# Designing a nanobody against ENPP4

The target is human ENPP4 (UniProt Q9Y6X5): LPPKLLLVSFDGFRADYLKNYEFPHLQNFIKEGVLVEHVKNVFITKTFPNHYSIVTGLYEESHGIVANSMYDAVTKKHFSDSNDKDPFWWNEAVPIWVTNQLQENRSSAAAMWPGTDVPIHDTISSYFMNYNSSVSFEERLNNITMWLNNSNPPVTFATLYWEEPDASGHKYGPEDKENMSRVLKKIDDLIGDLVQRLKMLGLWENLNVIITSDHGMTQCSQDRLINLDSCIDHSYYTLIDLSPVAAILPKINRTEVYNKLKNCSPHMNVYLKEDIPNRFYYQHNDRIQPIILVADEGWTIVLNESSQKLGDHGYDNSLPSMHPFLAAHGPAFHKGYKHSTINIVDIYPMMCHILGLKPHPNNGTFGHTKCLLVDQWCI

The starting nanobody, numbered sequentially along its chain: EVQLVESGGGLVQPGGSLRLSCAASGFTFDDYAMSWVRQAPGKGLEWVADIYQDGSEKEYVDSVKGRFTISRDNAKKSLYLQMNSLRAEDTAVYYCAKEGYDWLTGYSFDYRGQGTLVTVSS

In silico complex, binder last:
């Protein structure tokens, strides 16, 4: 019997929410499974790059989804919410659902995950939902459980994506205890519904379930704005992405643009592409622009417009506020084990192991996650 | 196409009351949290209140707590703001907003109506 895996993401679920709020359903899930308290994600700490890093095991420079807004200098294409389904953007890597469904007698299903509605290497997830934020968690859960239970060939890898707590984190900020408590309680109820549905359908005992996230969230403020227009005229550059990591394509000499930006704010680091810190693994791709600006935590880069967000993410991936968690339950996992930290790229080789798939070359280290697994010698 | 039509504004003396209404169409109203936002003359946009999809939870900016009440009628696809004990500082154009989210661009307020003007003046 091929093993089955459901990968669940609650977008923007900051790791320390687990310590600061009550999650009776998630805590029962963890008690019967494993917890990784911190997952060190990839820079930039944005939704699309990190979701693709989970399923490819690659840093952003290697998988090519380097931000939520991108420009490819070789082809002169722009990536945005109107163009995010062009396979061109995604084809620099092979995500796990493609590898999985190309195996004999296997298929893959997606109740929304970045890339699963795109034909990557001419292969689209066997069953999928097009992204639509209006579709309820219940409907997503209905589709994914139907496919897990009734498909031929069987669905052995499935994804489920939910927008919270990212949406509320942006709206209220992570420091708003009253509103975040309400939101996180609702998420815990959804986790309870998920577990209950899997039990009712007879899936729970033989399905591996990973619950994780792409990034955390930090508090923002109208008192912490970096006004880019006060430092440089718009005519000197093309803006590919703005905050908290701005991507700057110079229209004039790059050194001249850099010099205008270099001292713009003490709360922002300005990097020429070749000077981006090596620890970011964020340099070797043509979609990374010649100049990037990295705001300090909680600071927002603006073009003379007020920010409406009270929370944001995308900052330096060394920041604990940017880190999500990982919890898992199922026959492949120990019961009641807690682990402190893994890298987000480590999730891919672990998933490949669970599914019996040969991983493509990647940046993950299987040894970092082997203690979570019952079939591995932990030392 | 999302359409939001605000009404019920007008001129009122300090201490008076108004009830704002918003008629919504072009989306499944019951699936979205809704907000009132306002813009005073020469000022930026200020969030005033929001209400969860089923009406169960309501939040207010501190300056209006105890004076304003947000409500919704999902059967009529309508959002309301009851404004009592009005003050000069409440003078603004009030907009109804559908809250939105896109996984690339994040959280947003979708306020595309003309708004309704509330003037509080002696």
């Amino acid at each position: 019997l091929p093993p089955k895996l459901l990968l669940v993401s609650f977008d923007g679920f900051r790791a320390d929410y687990l310590k600061n709020y009550e999650f009776p359903h998630l805590q029962n899930f963890i008690k019967e499974g494993v917890l990784v308290e911190h997952v060190k994600n990839v820079f930039i700490t944005k939704t699309f790059p990190n979701h693709y890093s989970i399923v490819t095991g690659l840093y952003e420079e290697s998988h090519g989804i380097v931000a939520n807004s991108m420009y490819d200098a070789v082809t002169k294409k722009h990536f945005s919410d109107s163009n995010d389904k062009d396979p061109f953007w995604w084809n620099e890597a092979v995500p796990i659902w493609v590898t999985n469904q190309l195996q004999e007698n296997r298929s893959s299903a997606a109740a929304m995950w970045p890339g699963t509605d795109v034909p990557i290497h001419d292969t689209i997830s066997s069953y999928f939902m097009n992204y639509n934020s209006s579709v309820s968690f219940e409907e997503r859960l209905n589709n994914i459980t139907m496919w897990l239970n009734n498909s031929n060939p069987p669905v052995t890898f499935a994804t489920l994506y939910w927008e919270e707590p990212d949406a509320s984190g942006h709206k209220y900020g992570p420091e708003d205890k009253e509103n975040m408590s309400r939101v996180l309680k609702k998420i815990d109820d959804l986790i309870g519904d998920l577990v209950q549905r899997l039990k009712m359908l007879g899936l729970w005992e033989n399905l591996n379930v990973i619950i994780t996230s792409d990034h955390g969230m930090t508090q923002c403020s109208q008192d912490r704005l970096i006004n880019l227009d006060s430092c440089i005229d718009h005519s000197y550059y093309t803006l590919i992405d703005l905050s908290p990591v701005a991507a700057i394509l110079p229209k004039i000499n790059r050194t001249e643009v850099y010099n205008k930006l270099k001292n713009c704010s003490p709360h922002m680091n300005v990097y020429l592409k070749e000077d981006i810190p090596n620890r970011f693994y964020y340099q070797h791709n043509d979609r990374i622009q010649p100049i990037i600006l990295v705001a300090d935590e909680g600071w927002t880069i603006v073009l003379n417009e007020s920010s409406q967000k009270l929370g944001d993410h995308g900052y330096d991936n060394s920041l604990p506020s940017m880190h999500p968690f990982l919890a898992a339950h199922g026959p492949a996992f120990h019961k009641g084990y807690k682990h402190s930290t893994i890298n987000i790229v480590d999730i891919y080789p672990m998933m490949c192991h669970i599914l019996g798939l040969k991983p493509h070359p990647n940046n993950g280290t299987f040894g970092h996650t082997k203690c979570l697994l019952v079939d591995q010698w932990c030392i | 196409e999302v359409q939001l039509v605000e009404s019920g504004g007008g001129l009122v003396q300090p201490g008076g009351s108004l009830r704002l209404s918003c008629a919504a169409s072009g989306f499944t109203f019951d699936d979205y949290a809704m907000s009132w936002v306002r813009q005073a003359p020469g000022k930026g946009l200020e969030w005033v209140a929001d209400i969860y999809q089923d009406g169960s939870e309501k939040e207010y900016v501190d300056s209006v707590k105890g004076r304003f009440t947000i409500s919704r009628d999902n059967a009529k696809k309508s959002l309301y703001l009851q404004m009592n004990s009005l003050r000069a500082e409440d003078t603004a154009v009030y907009y109804c907003a559908k809250e939105g989210y896109d996984w690339l661009t994040g959280y947003s307020f979708d306020y595309r109506g003309q708004g309704t003007l509330v003037t509080v003046s002696s």

All structures here are computed rather than measured, so read every effect on binding as a prediction.

1. The first round mutates the binder with A33Y, E59D and W103I. A33 and E59 have no steady target contact, while W103 in CDR3 rests against target F48, M112, W113, P114, Y131 and Y161. Following these mutations, predicted binding is greatly reduced, and the starting design stays. The mutant cannot be placed on the target with confidence. Removing a large ring from a hydrophobic pocket is a plausible cause, but the other mutations may contribute.

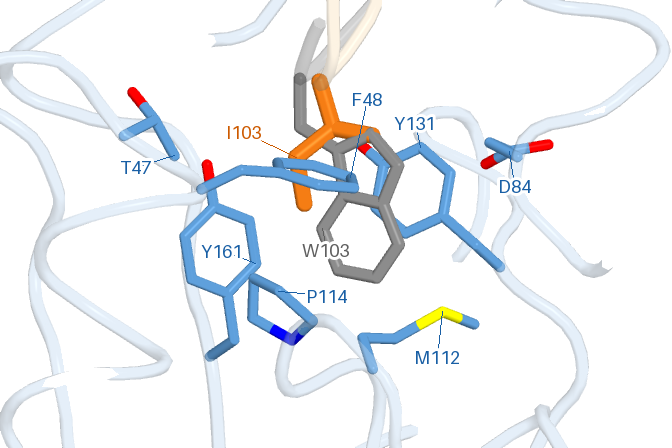
W103I, with the old side chain in gray, the new one in orange, and target residues including F48, Y131 and Y161 in blue. Dashes in these pictures mark polar contacts in a single prediction; the text goes by what most predictions agree on, which may be fewer bonds.

2. Consider Y52K and E59D, at CDR2 positions with no lasting target contact. Relative to the starting design, predicted affinity is raised, and both mutations are kept. Binder K52 finds no partner, but D59 forms salt bridges with target R182 and K186. The shorter acid probably presents its charge better to this basic helix, although its effect is not isolated.

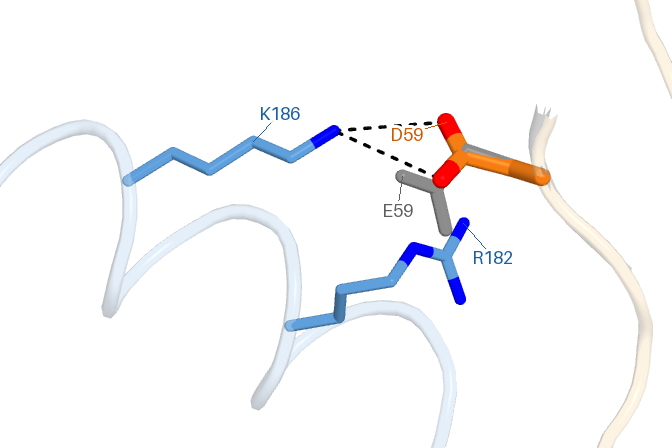
E59D beside target R182 and K186, with the old binder laid onto the new pose.

3. Next come D59Y, L104Q and T105R. Binder D59 pairs with target R182 and K186, L104 lies against target F48, N68, F79, S80 and D81, and T105 also touches D81. With these mutations, the modelled hold on the target is about unchanged, and none is kept. Y59 trades the salt bridges for a hydrogen bond to target R182, Q104 hydrogen-bonds to the target backbone at N68 and S80, and R105 pairs with D81. Gains and losses may cancel.

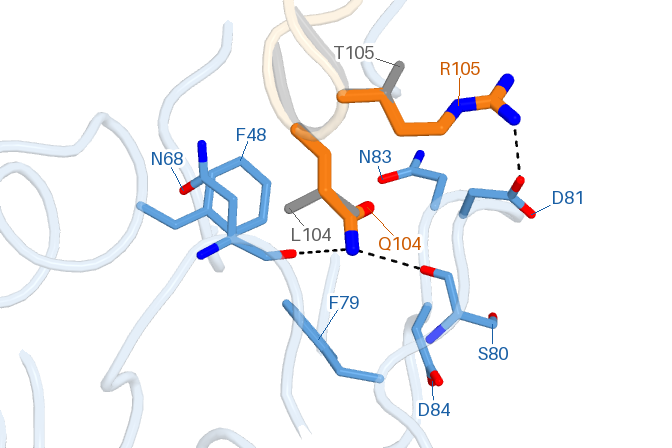
L104Q and T105R among target residues including N68, F79, S80 and D81.

4. This round pairs G100S with W103I in CDR3. Binder G100 has no steady partner, whereas W103 fills the target pocket around F48 and Y161. Think of the pair as a large downgrade to predicted binding, and both are discarded. Again no reliable pose emerges. W103I is shared with round 1, which suggests that a small branched side chain replaces the indole poorly.

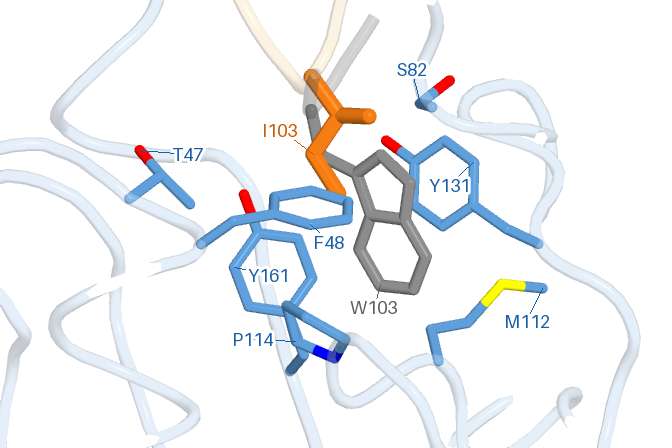
W103I with target residues including F48, M112, P114 and Y161.

5. Now G100S is tested alone, replacing a glycine that has no stable target contact. Following this mutation, predicted binding is slightly reduced, so glycine stays. Serine makes no contact either, leaving the dip unexplained by the interface. Its small size does suggest that W103I accounts for most of the loss in round 4.

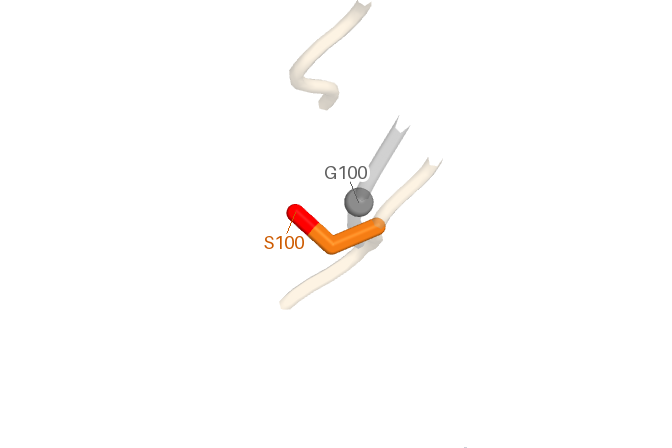
G100S, with no target residue near enough to draw.

6. Consider K52W, D59Y, G100S and L104K. Binder K52 and G100 lack steady partners, D59 pairs with target R182 and K186, and L104 lies among target F48, N68, F79, S80 and D81. Relative to the best design so far, computed affinity is raised, and all four are carried forward. The pose shifts. W52 hydrogen-bonds to target Y172 and leans on K186, Y59 lies across target Y172, N179, R182 and V183, and binder E57 picks up a salt bridge to R182. K104 still touches target F48 and F79 while pairing with D81 and D84. Lysine plausibly suits this site by offering a hydrocarbon stem to the rings and a charged tip to the acids. G100S may simply be a passenger.

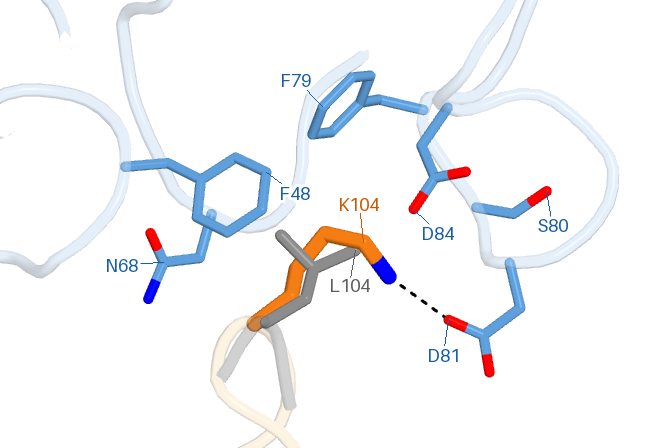
L104K with target F48, N68, F79, S80, D81 and D84.

7. The next mutations are Y101S and W103H. Binder Y101 contacts target E163, D166 and A167, hydrogen-bonding to D166, and W103 occupies its pocket. With this pair, the predicted hold loosens sharply, and neither is kept. In a shifted pose, S101 retains only a backbone hydrogen bond to target S133, and H103 does not reach target M112 or W113. Shrinking both aromatics probably gives up too much packing, though their shares cannot be separated.

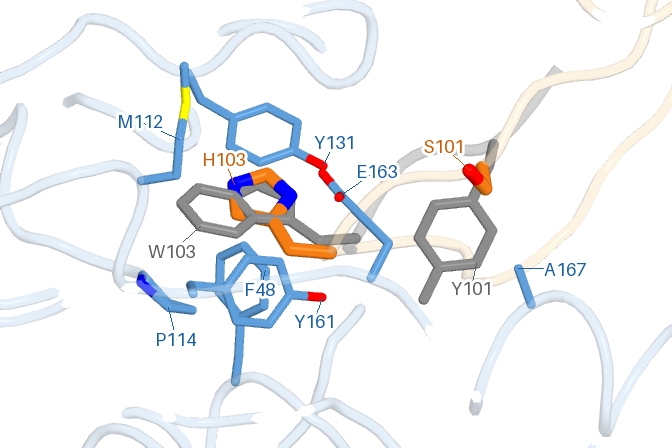
W103H and Y101S with target residues including F48, Y161, E163 and A167.

8. W52Y and K104L restore two starting residues. Binder W52 contacts target Y172 and K186, and K104 forms salt bridges with target D81 and D84. Think of this reversion as a slight downgrade to modelled binding, so W52 and K104 remain. Y52 has no steady contact, while L104 fits against the same target loops without pairing charges. That retained packing may be why the cost is small.

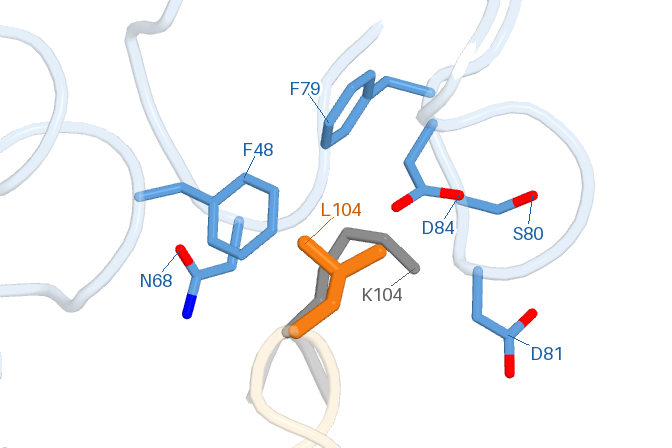
K104L with target residues including F48, F79, D81 and D84.

9. This round combines Y32S, W103I and K104L. Binder Y32 in CDR1 has no steady partner, W103 fills the pocket, and K104 pairs with target D81 and D84. Following these mutations, predicted binding is reduced, and the round 6 design stands. I103 stays in the pocket but misses target M112 and W113, L104 lacks the salt bridges, and packing around target K171 thins. An underfilled pocket likely adds to the cost of the lost charge.

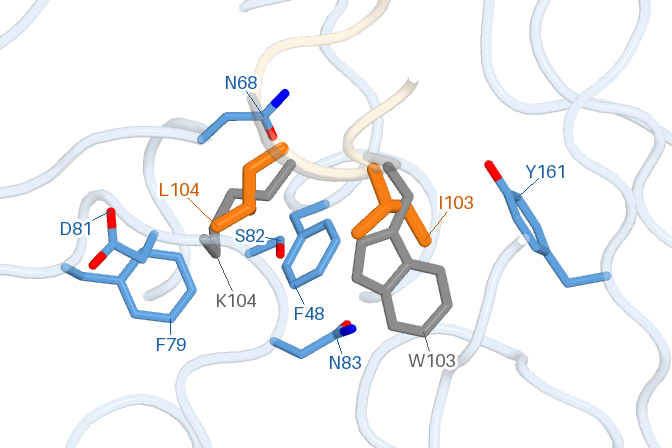
W103I and K104L with target residues including F48, F79, D81 and Y161.

10. Consider D102N, Y107F and Y111H, all in CDR3. Binder D102 sits near the like charge of target D81, Y107 rests on target K171, and Y111 has no regular contact. Relative to the best design so far, predicted affinity is raised, and all three are adopted. N102 only grazes target D81 and Y131, F107 keeps the K171 contact, and H111 makes none. Relief of charge repulsion is the likeliest explanation, though D102N is not tested alone.

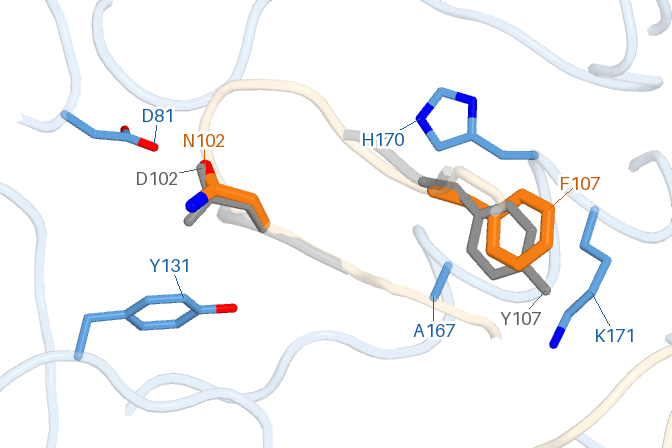
Y107F and D102N with target D81, Y131, A167, H170 and K171.

11. W103Y alone replaces the indole that spans the target pocket, including M112 and W113. With this mutation, the computed hold is essentially unchanged, and tryptophan is retained. Y103 loses those two contacts but keeps target F48, P114, Y131 and Y161, and adds hydrogen bonds with target K85 and Y131. A large aromatic ring with new polar contacts can apparently make up for less packing.

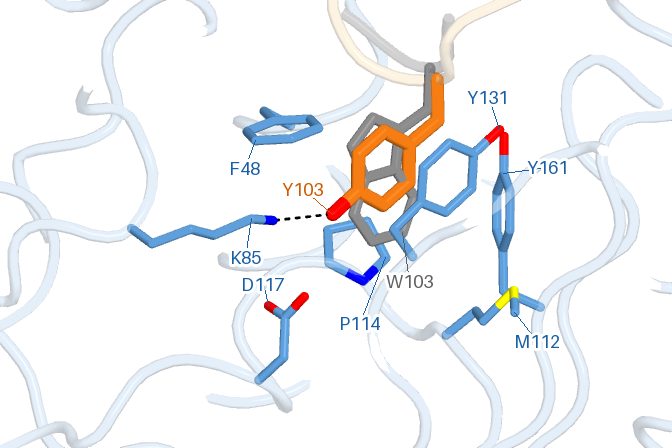
W103Y with target residues including F48, K85, Y131 and Y161.

12. Next are Y32H, Y59I and E99S. Binder Y32 brushes target S134, Y59 covers target Y172, N179, R182 and V183, and E99 forms a salt bridge with target K171. Think of this set as a large downgrade to expected binding, and it is dropped. I59 no longer reaches R182 or V183, S99 scarcely meets K171, and binder W52 and E57 lose their bonds to target Y172 and K186, respectively. Losing both the charge pair and the broad ring probably undermines this side of the interface.

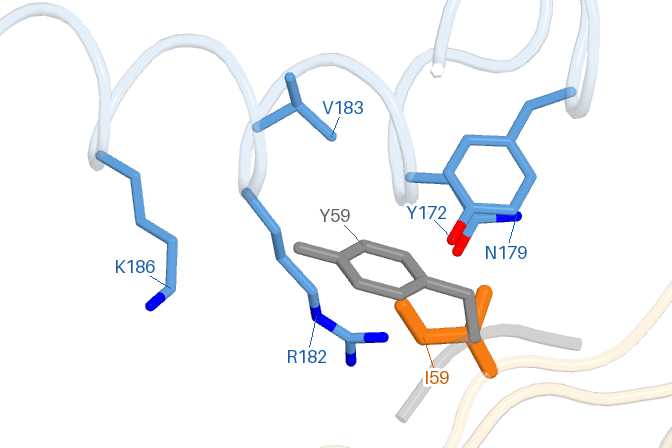
Y59I with target Y172, N179, R182, V183 and K186.

13. Q53Y changes a CDR2 residue with no consistent target contact. Following this mutation, predicted binding is slightly reduced, so glutamine stays. Y53 finds no partner either. Binder W47 gains contact with target K171, but W52 loses its hydrogen bond to target Y172, so the added bulk may disturb its neighbor.

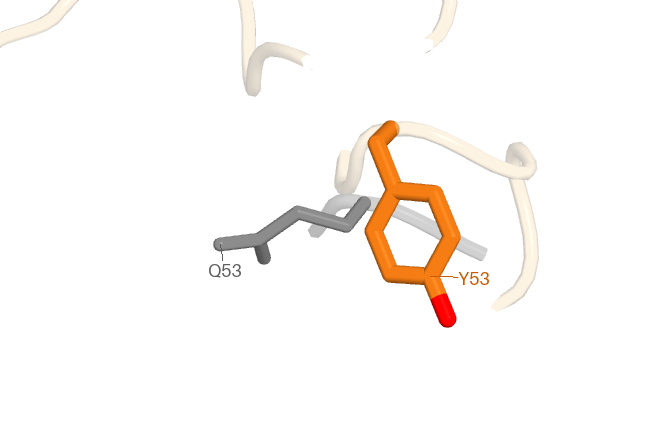
Q53Y, with no target residue close enough to show.

14. Consider K98R and T105R in CDR3. Binder K98 has no steady partner, and T105 only skims target K309. Relative to the best design so far, modelled affinity is slightly raised, and both are kept. R98 makes no steady contact, R105 forms a salt bridge with target D81, and binder L45 gains a backbone hydrogen bond to target Q222. More positive charge beside the acidic loop plausibly helps, but modestly, since the same bridge appears in round 3 without a net gain.

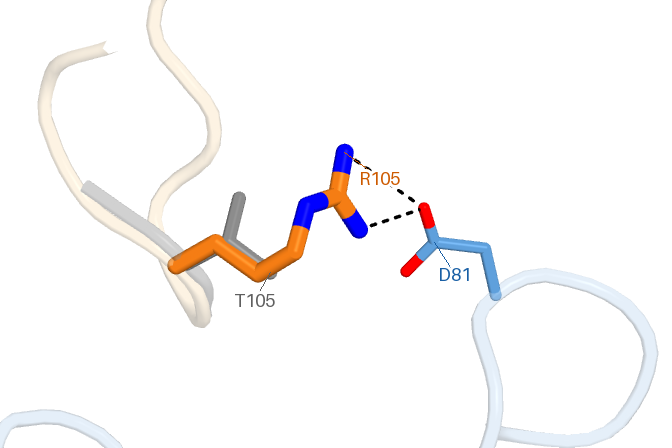
T105R beside target D81.

15. This round makes E99D and F109Q. Binder E99 pairs with target K171, and F109 rests against target Q308. With these mutations, the predicted hold loosens slightly, and neither is adopted. D99 preserves the salt bridge, but Q109 hardly reaches Q308, and binder L45 loses its bond to target Q222. Lost ring packing is a reasonable explanation, although the shorter acid may also matter.

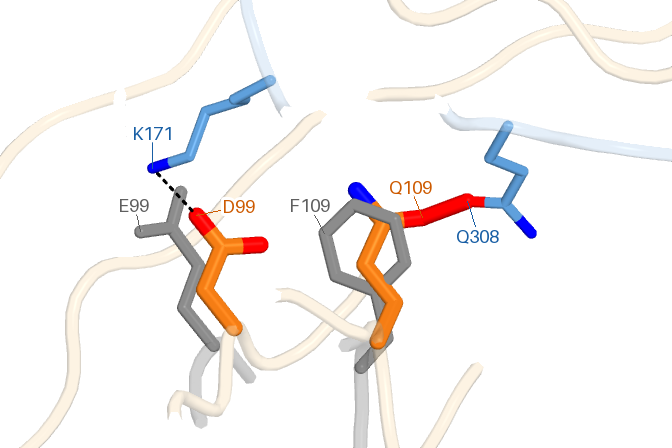
E99D and F109Q with target K171 and Q308.

The best design overall comes from round 14. It carries Y52W, E59Y, K98R, G100S, D102N, L104K, T105R, Y107F and Y111H, has a confidently modelled interface, and is predicted to bind far better than the start.

Its sequence is: EVQLVESGGGLVQPGGSLRLSCAASGFTFDDYAMSWVRQAPGKGLEWVADIWQDGSEKYYVDSVKGRFTISRDNAKKSLYLQMNSLRAEDTAVYYCARESYNWKRGFSFDHRGQGTLVTVSS

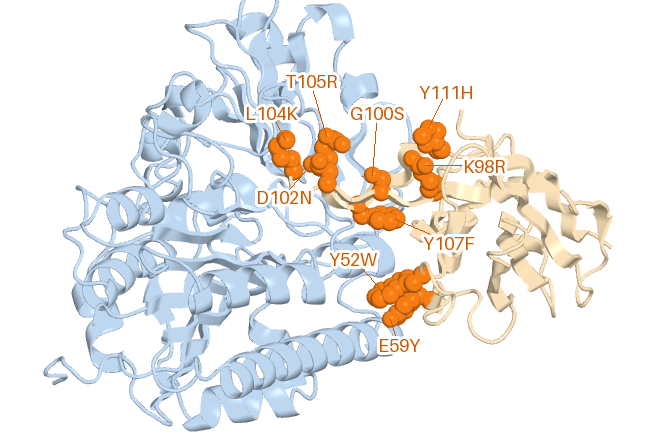
The final complex, with the target in pale blue, the binder in pale orange, and side chains that differ from the start as orange spheres.

The predictions favor a large aromatic at binder position 103, in the target pocket lined by F48, P114, Y131 and Y161. Tryptophan and tyrosine serve about equally, whereas every design with isoleucine or histidine there fares worse. Binder Y101, which meets target E163, D166 and A167, also appears worth keeping. Beside target D81 and D84, the favored designs have a neutral residue at binder position 102 and long, positive side chains at 104 and 105.

Along the target's helices, the predictions favor acids and rings. Binder D50 and E99 pair with target K171, and binder E57 with target R182 and K186, while aromatics at binder positions 52, 59 and 107 cover the surrounding surface. Binder F109 adds a ring against target Q308. Most of these preferences are inferred from grouped mutations, so they are less certain one by one. The models argue against shrinking the contacting aromatics, removing the charge at binder position 99 or placing an acid beside target D81, and they show no benefit from the lone mutations at binder positions 53 and 100, which do not reach the target.